Interviewer: An arginine on the target sits against both a glutamate and a leucine of an 81-residue minibinder. The target is a helix-turn-helix transcriptional regulator from the Terrabacteria group, or possibly one domain of it.

The target sequence is: MIRLPAERFTPRECEILHLIACDRSDKEIARVLGMSTHTLRTHLSRLYVRHGVHSRAAAVARWLVRSGAAPSLLDALPIGA

The starting binder is: FEKEKKDVIERLKKLAKKNGFDFEKDMKKAKDGSTEAILDVLINLALRILNDAMKKGDKESKEEAKKLIIKIANLLEIVLN

This is the structural model for those sequences.
Amino acid sequence: MIRLPAERFTPRECEILHLIACDRSDKEIARVLGMSTHTLRTHLSRLYVRHGVHSRAAAVARWLVRSGAAPSLLDALPIGA
Amino acid sequence: FEKEKKDVIERLKKLAKKNGFDFEKDMKKAKDGSTEAILDVLINLALRILNDAMKKGDKESKEEAKKLIIKIANLLEIVLN
């Protein structure tokens, strides 16, 4: 059995993933977090590499599984309006 | 795996129809795609339904969408490993 490290998601990554789960566009996520869409895409690229995923959907999926609290995370949607 | 994937597809199709989402349009995007592509489309649709149900205050659709998102995420984790 391969054991993966538990907390691989940084606070910034969690913020981004939570907004993706809230069905927000890149534009909306960038606006909420106070950054440009270019900066957001840089964060996403790093997130994908760090977590071995190739899409937003895969990133959210891995986050939900590996966080160990998927129901609670889904209950916390949305982050503001 | 295949039995669980079939179950998720059937439940999500029913949930989408109940909530006015076009399941077949989304699934067309994954036609001829890999299992990962199919699951990617499914989790995105399920997230959209979840957010709609939360906005409408539809507790039943919310709970079903949450269950499906978790199931799809677990299936994606299997595929990604």

How do they meet?

Designer: That arginine is Arg62. Binder helices 3 and 4 cover a nonpolar patch beside it, including target Ala57, Ala61 and Leu74. Every structure and outcome here is a prediction, with nothing measured. Each variant is built on and compared with the best design so far, the template.

Interviewer: What do the binder swaps N51Y+A73W do?

Designer: The variant is predicted to bind far worse. In the template, binder Asn51 on helix 3 hydrogen-bonds to the target's Ala21 backbone, and binder Ala73 on helix 4 rests against target Ala61. No reliable pose emerges, so crowding by the rings is only an inference.

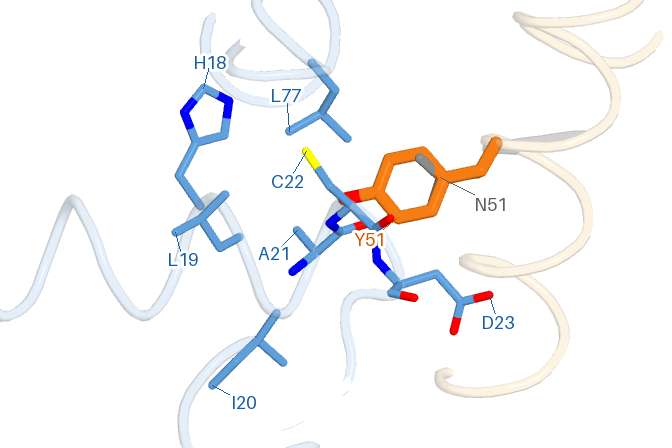
N51Y is overlaid on the template pose, with the old side chain gray, the new one orange, and target residues including Ala21, Cys22 and Asp23 blue. The close-ups each come from a single predicted structure, whose polar contacts are dashed; the discussion ignores those that don't recur across predictions.

Interviewer: And D40Q+K66A+N74Y?

Designer: It scores below the template. Binder Gln40 lacks the aspartate's hydrogen bond to target Ser55, and the salt bridges from binder Lys66 and Lys62 to target Asp75 disappear. The new tyrosine lies against target Val65, apparently without repaying those polar losses.

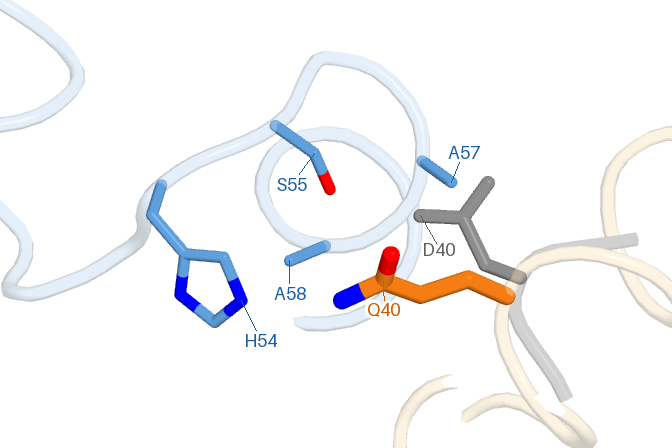
D40Q is shown with target Ser55 and Ala57.

Interviewer: What about D40F+N51I+K66W?

Designer: It underperforms badly in silico. Nonpolar side chains replace the binder's polar links to target Ser55, Ala21 and Asp75. That could explain it, but the binder cannot be placed reliably.

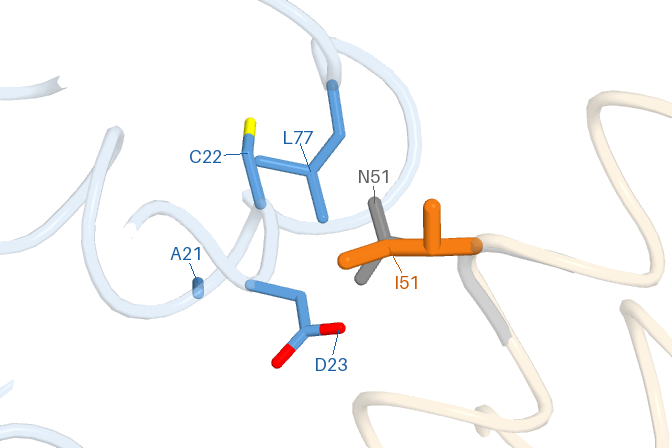
N51I is overlaid on the template pose near target Ala21 and Cys22.

Interviewer: How does N51W+L80W fare?

Designer: It is predicted to bind more weakly. Binder Trp51 spreads over target Cys22, Asp23, Arg24 and Ile79 but gives up the backbone hydrogen bond. Binder Trp80 reaches beyond target Arg62 to Val53 and Ala58. Meanwhile, binder Asp40 and Leu76 leave target Ala57 and Ala61, so the bulk may disturb the central fit.

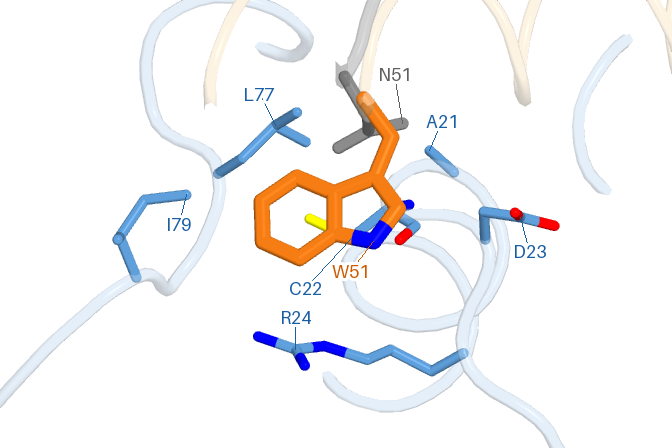
N51W appears beside target Cys22, Asp23, Arg24 and Ile79.

Interviewer: What happens with D40L+M54F+I69M?

Designer: It scores below the template. Binder Phe54 gains target Leu77, and position 69 moves from target Leu74 to Leu64. The binder shifts, losing its hydrogen bonds to target Ser55 and Ala21, while its Ile43 leaves target Ala57 and Ala61.

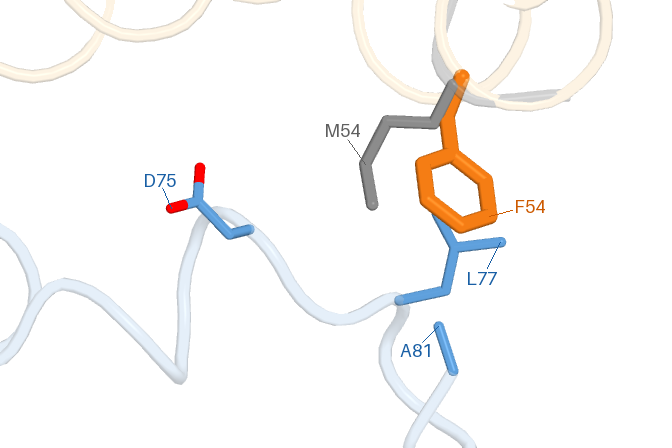
M54F is shown near target Leu77, with the old binder overlaid on the new pose.

Interviewer: And I43A+L47V+L80F?

Designer: That one is predicted to bind much more weakly. Trimming binder Ile43 and Leu47 may leave gaps over target Ala57, Ala61 and Ala21. However, a ring also replaces the leucine beside target Arg62, and there is no dependable structure to consult.

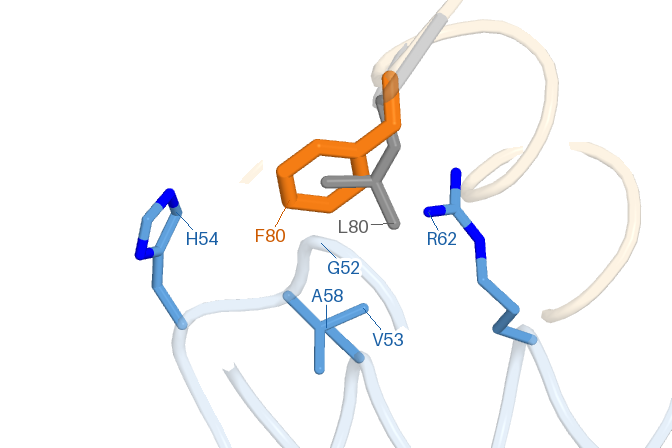
L80F is overlaid on the template pose near target Ala58 and Arg62.

Interviewer: What comes of N51H+K66R+I69M?

Designer: It scores far below the template. Binder His51 touches target Asp23 without the Ala21 hydrogen bond. Binder Arg66 stays positive yet loses the bridge to target Asp75, and binder Met69 lets go of target Leu74. Similar chemistry does not guarantee the same contacts.

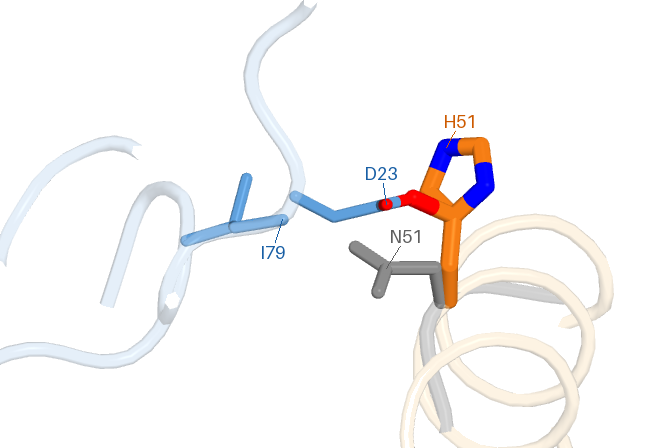
N51H is shown near target Asp23 and Ile79, with the old binder overlaid on the new pose.

Interviewer: How about I43Q+A73D?

Designer: The variant is predicted to bind far worse. Both original side chains touch target Ala61. The new pose is uncertain, but burying an amide and a charge against nonpolar surface is probably costly.

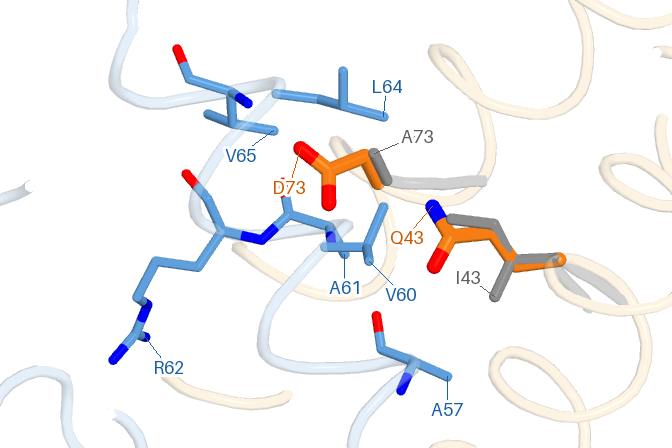
I43Q+A73D is overlaid on the template pose near target Ala57 and Ala61.

Interviewer: And I43W+L47V+E77Y?

Designer: In silico, it underperforms by a wide margin. Tyrosine cannot make binder Glu77's salt bridges to target Arg62 and Arg66, and the other swaps reshape the surface facing the target's alanines. Without a trustworthy pose, the cause stays open.

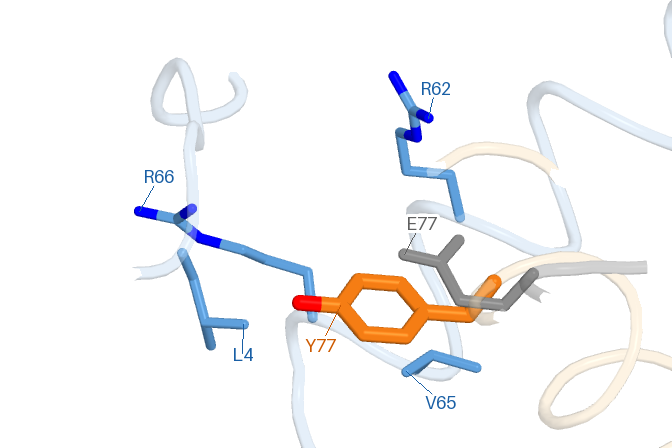
E77Y is shown with target Arg62, Val65 and Arg66.

Interviewer: What does I43F+N51M give?

Designer: It scores about level with the template, which stays. Binder Phe43 keeps target Ala57 and Ala61 and adds Val60 and Leu64. Binder Met51 trades the backbone hydrogen bond for contact with target Leu77. Gains and losses may cancel, or both may be small.

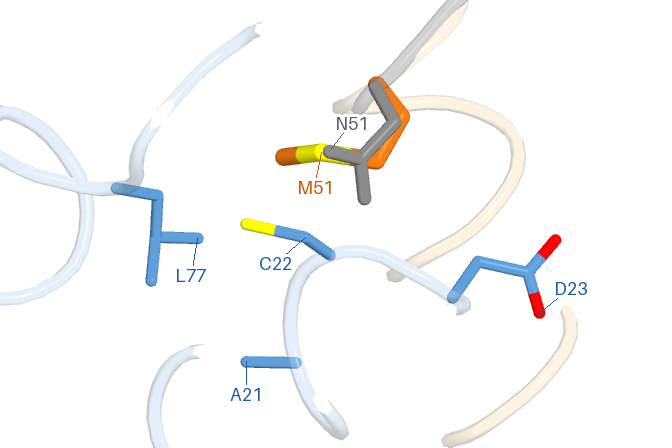
N51M appears with target Ala21, Cys22 and Leu77.

Interviewer: And I43F+M54K+L76F?

Designer: It is predicted to bind better and becomes the template. Binder Phe43 again reaches target Val60 and Leu64, while binder Phe76 extends from target Ala61 to Ala57 and Ala58. Binder Lys54 hydrogen-bonds to the target's Leu74 backbone, where methionine only grazes the surface. Small alanines plausibly leave room for flat rings, though no single swap can take the credit.

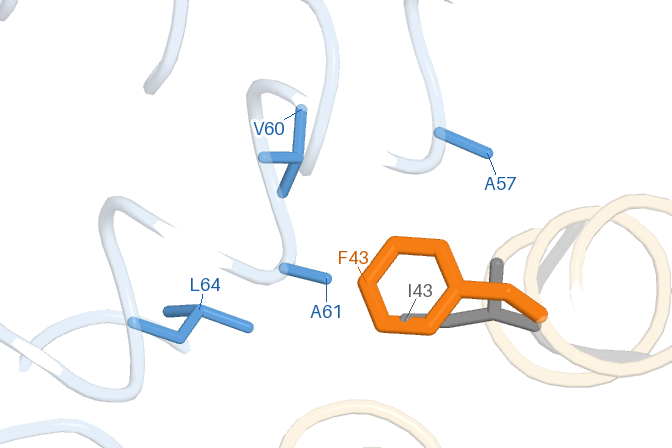
I43F is shown with target Ala57, Val60, Ala61 and Leu64.

Interviewer: From there, what about F43I+I70V+N81E?

Designer: It scores below the new template. Binder Ile43 gives up target Val60 and Leu64, and binder Val70 keeps target Pro71 but loses Ala70 and Leu74. The template's terminal Asn81 hydrogen-bonds to target Arg62, whereas glutamate finds no lasting partner.

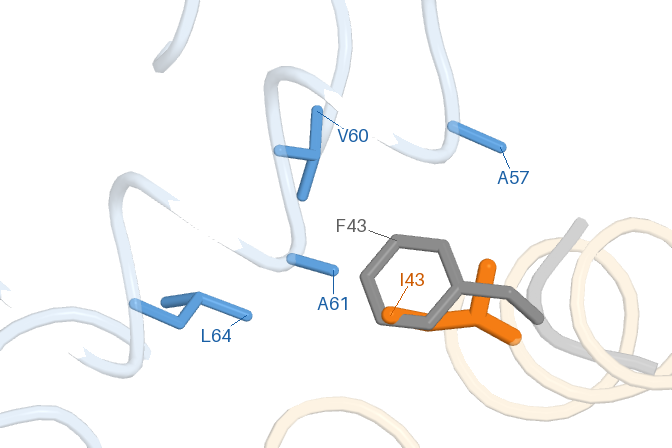
F43I is shown with target Ala57, Val60, Ala61 and Leu64.

Interviewer: How does D40I+A73W+E77L do?

Designer: It is predicted to bind far more weakly. The swaps remove the polar partners of target Ser55, Arg62 and Arg66 and add bulk opposite Ala61. Any of these could matter, and no pose is convincing.

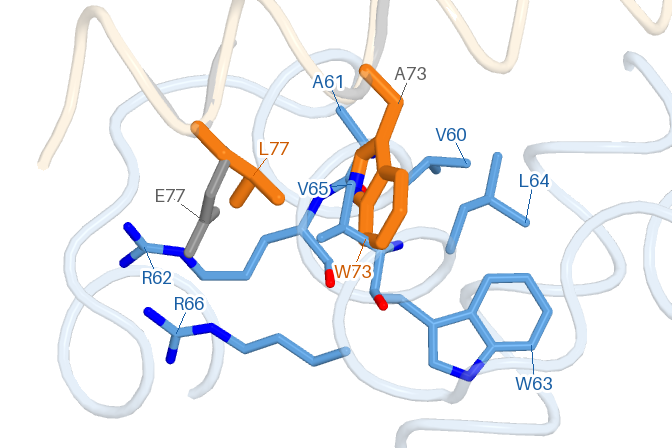
A73W+E77L is overlaid on the template pose near target Ala61, Arg62 and Arg66.

Interviewer: And D26E+N51L+N74Q?

Designer: It performs about the same in silico and is not kept. Binder Leu51 loses the hydrogen bond to target Ala21 but touches Cys22 and Leu77. Binder position 26 stays off the interface, and 74 still only brushes target Val65.

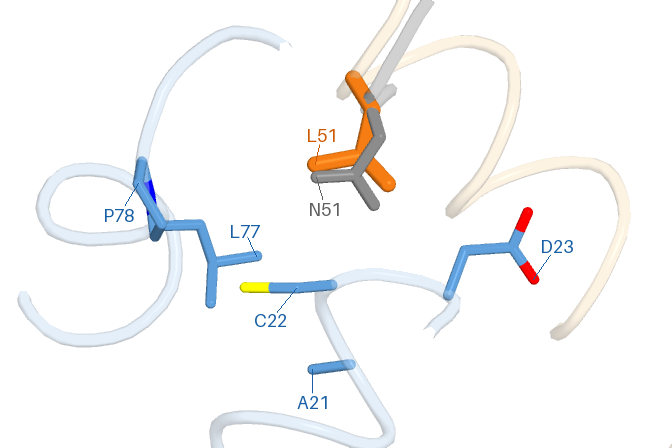
N51L appears beside target Cys22 and Leu77.

Interviewer: What about A16S+N51L?

Designer: It scores level again, so the template stands. Binder position 16 has no stable contact either way, and Leu51 makes the same trade. This suggests that nonpolar contact can stand in for that hydrogen bond.

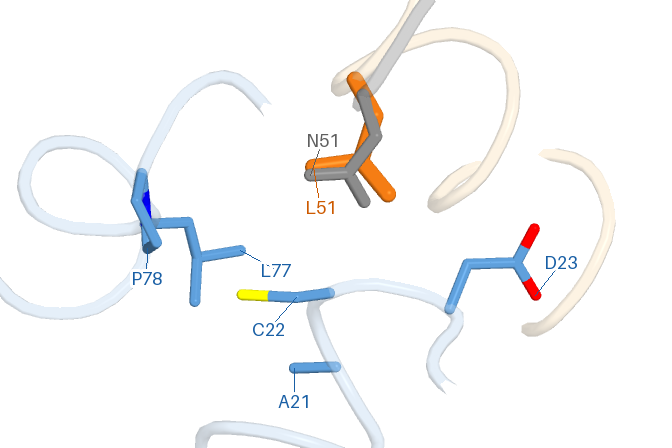
N51L is shown with target Ala21, Asp23 and Leu77.

Interviewer: And F43R+A73L+N81E?

Designer: It scores far below the template. A charge replaces the ring on the nonpolar patch, leucine adds bulk opposite target Ala61, and the asparagine bonded to target Arg62 goes. Buried charge and crowding are plausible causes, but the pose is unresolved.

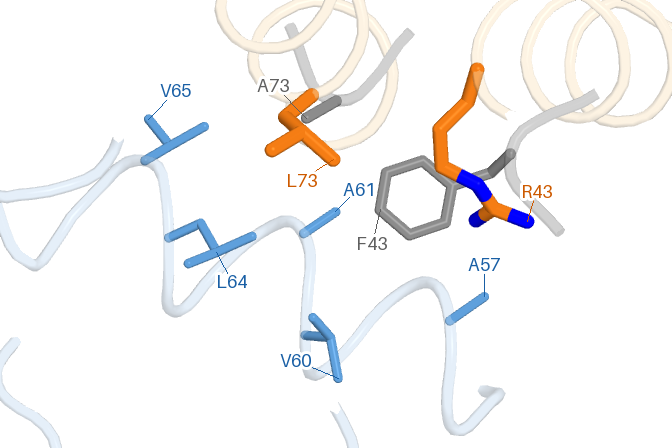
F43R+A73L is shown with target Val60, Ala61 and Leu64.

Interviewer: What does F1M+N81D do?

Designer: It outperforms the template in silico and replaces it. Binder Asp81 turns the hydrogen bond with target Arg62 into a salt bridge. Binder position 1 has no lasting target contact before or after, so the charge pair is the likelier cause, though it is not isolated.

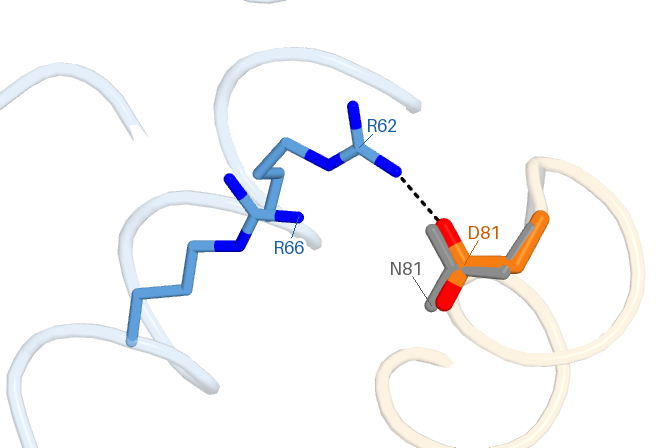
N81D appears with target Arg62 and Arg66.

Interviewer: And R48K+N51L?

Designer: It is predicted to bind about equally well, leaving the template unchanged. Binder Lys48 settles against target Asp23, which arginine only skims, and binder Leu51 again trades its hydrogen bond for target Leu77. Binder Lys54 gains hydrogen bonds to the target backbone at Asp75 and Leu77, perhaps offsetting the loss of binder Asp81's salt bridge.

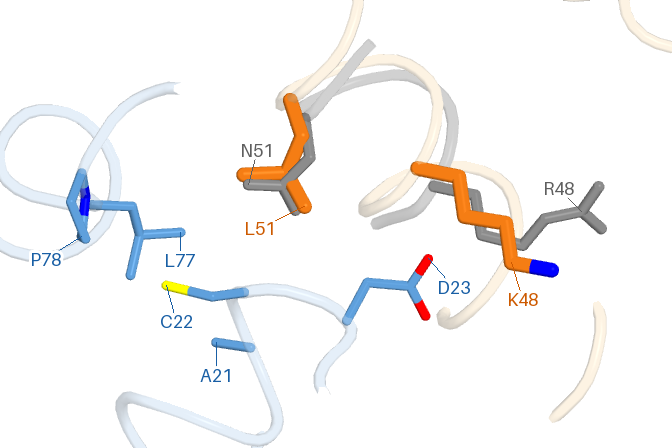
R48K+N51L is shown with target Cys22, Asp23 and Leu77.

Interviewer: Which design is best overall?

Designer: The one carrying F1M+I43F+M54K+L76F+N81D, which is predicted to bind far better than the start, with a confidently modelled interface.

Its sequence is: MEKEKKDVIERLKKLAKKNGFDFEKDMKKAKDGSTEAILDVLFNLALRILNDAKKKGDKESKEEAKKLIIKIANLFEIVLD

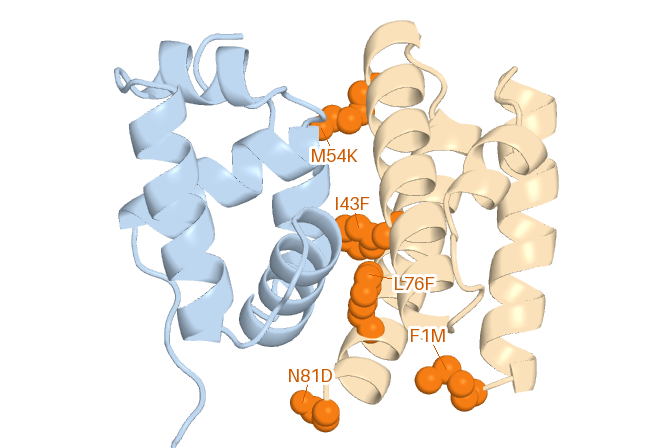
The final complex shows the target in pale blue and the binder in pale orange, with side chains changed from the start as orange spheres.

Interviewer: So what does this target want from a binder?

Designer: The predictions favor a nonpolar center, with binder Phe43 and Phe76 over target Ala57 and Ala61 and a small Ala73 alongside. Binder Leu47 covers target Ala21, while binder Leu50, Ile69 and Ile70 surround target Leu74.

Around that center, they favor polar partners: binder Asp40 for target Ser55, binder Glu77 and Asp81 for the target's arginines, binder Lys66 for target Asp75, and binder Lys54 for the nearby target backbone. Binder position 51 accepts asparagine, leucine and apparently methionine.

They argue against bulk or charge at binder position 73, small or polar residues at 43, rings at 51, and removing the charges at 40, 66 or 77. Those warnings come from combined swaps, so each remains an inference.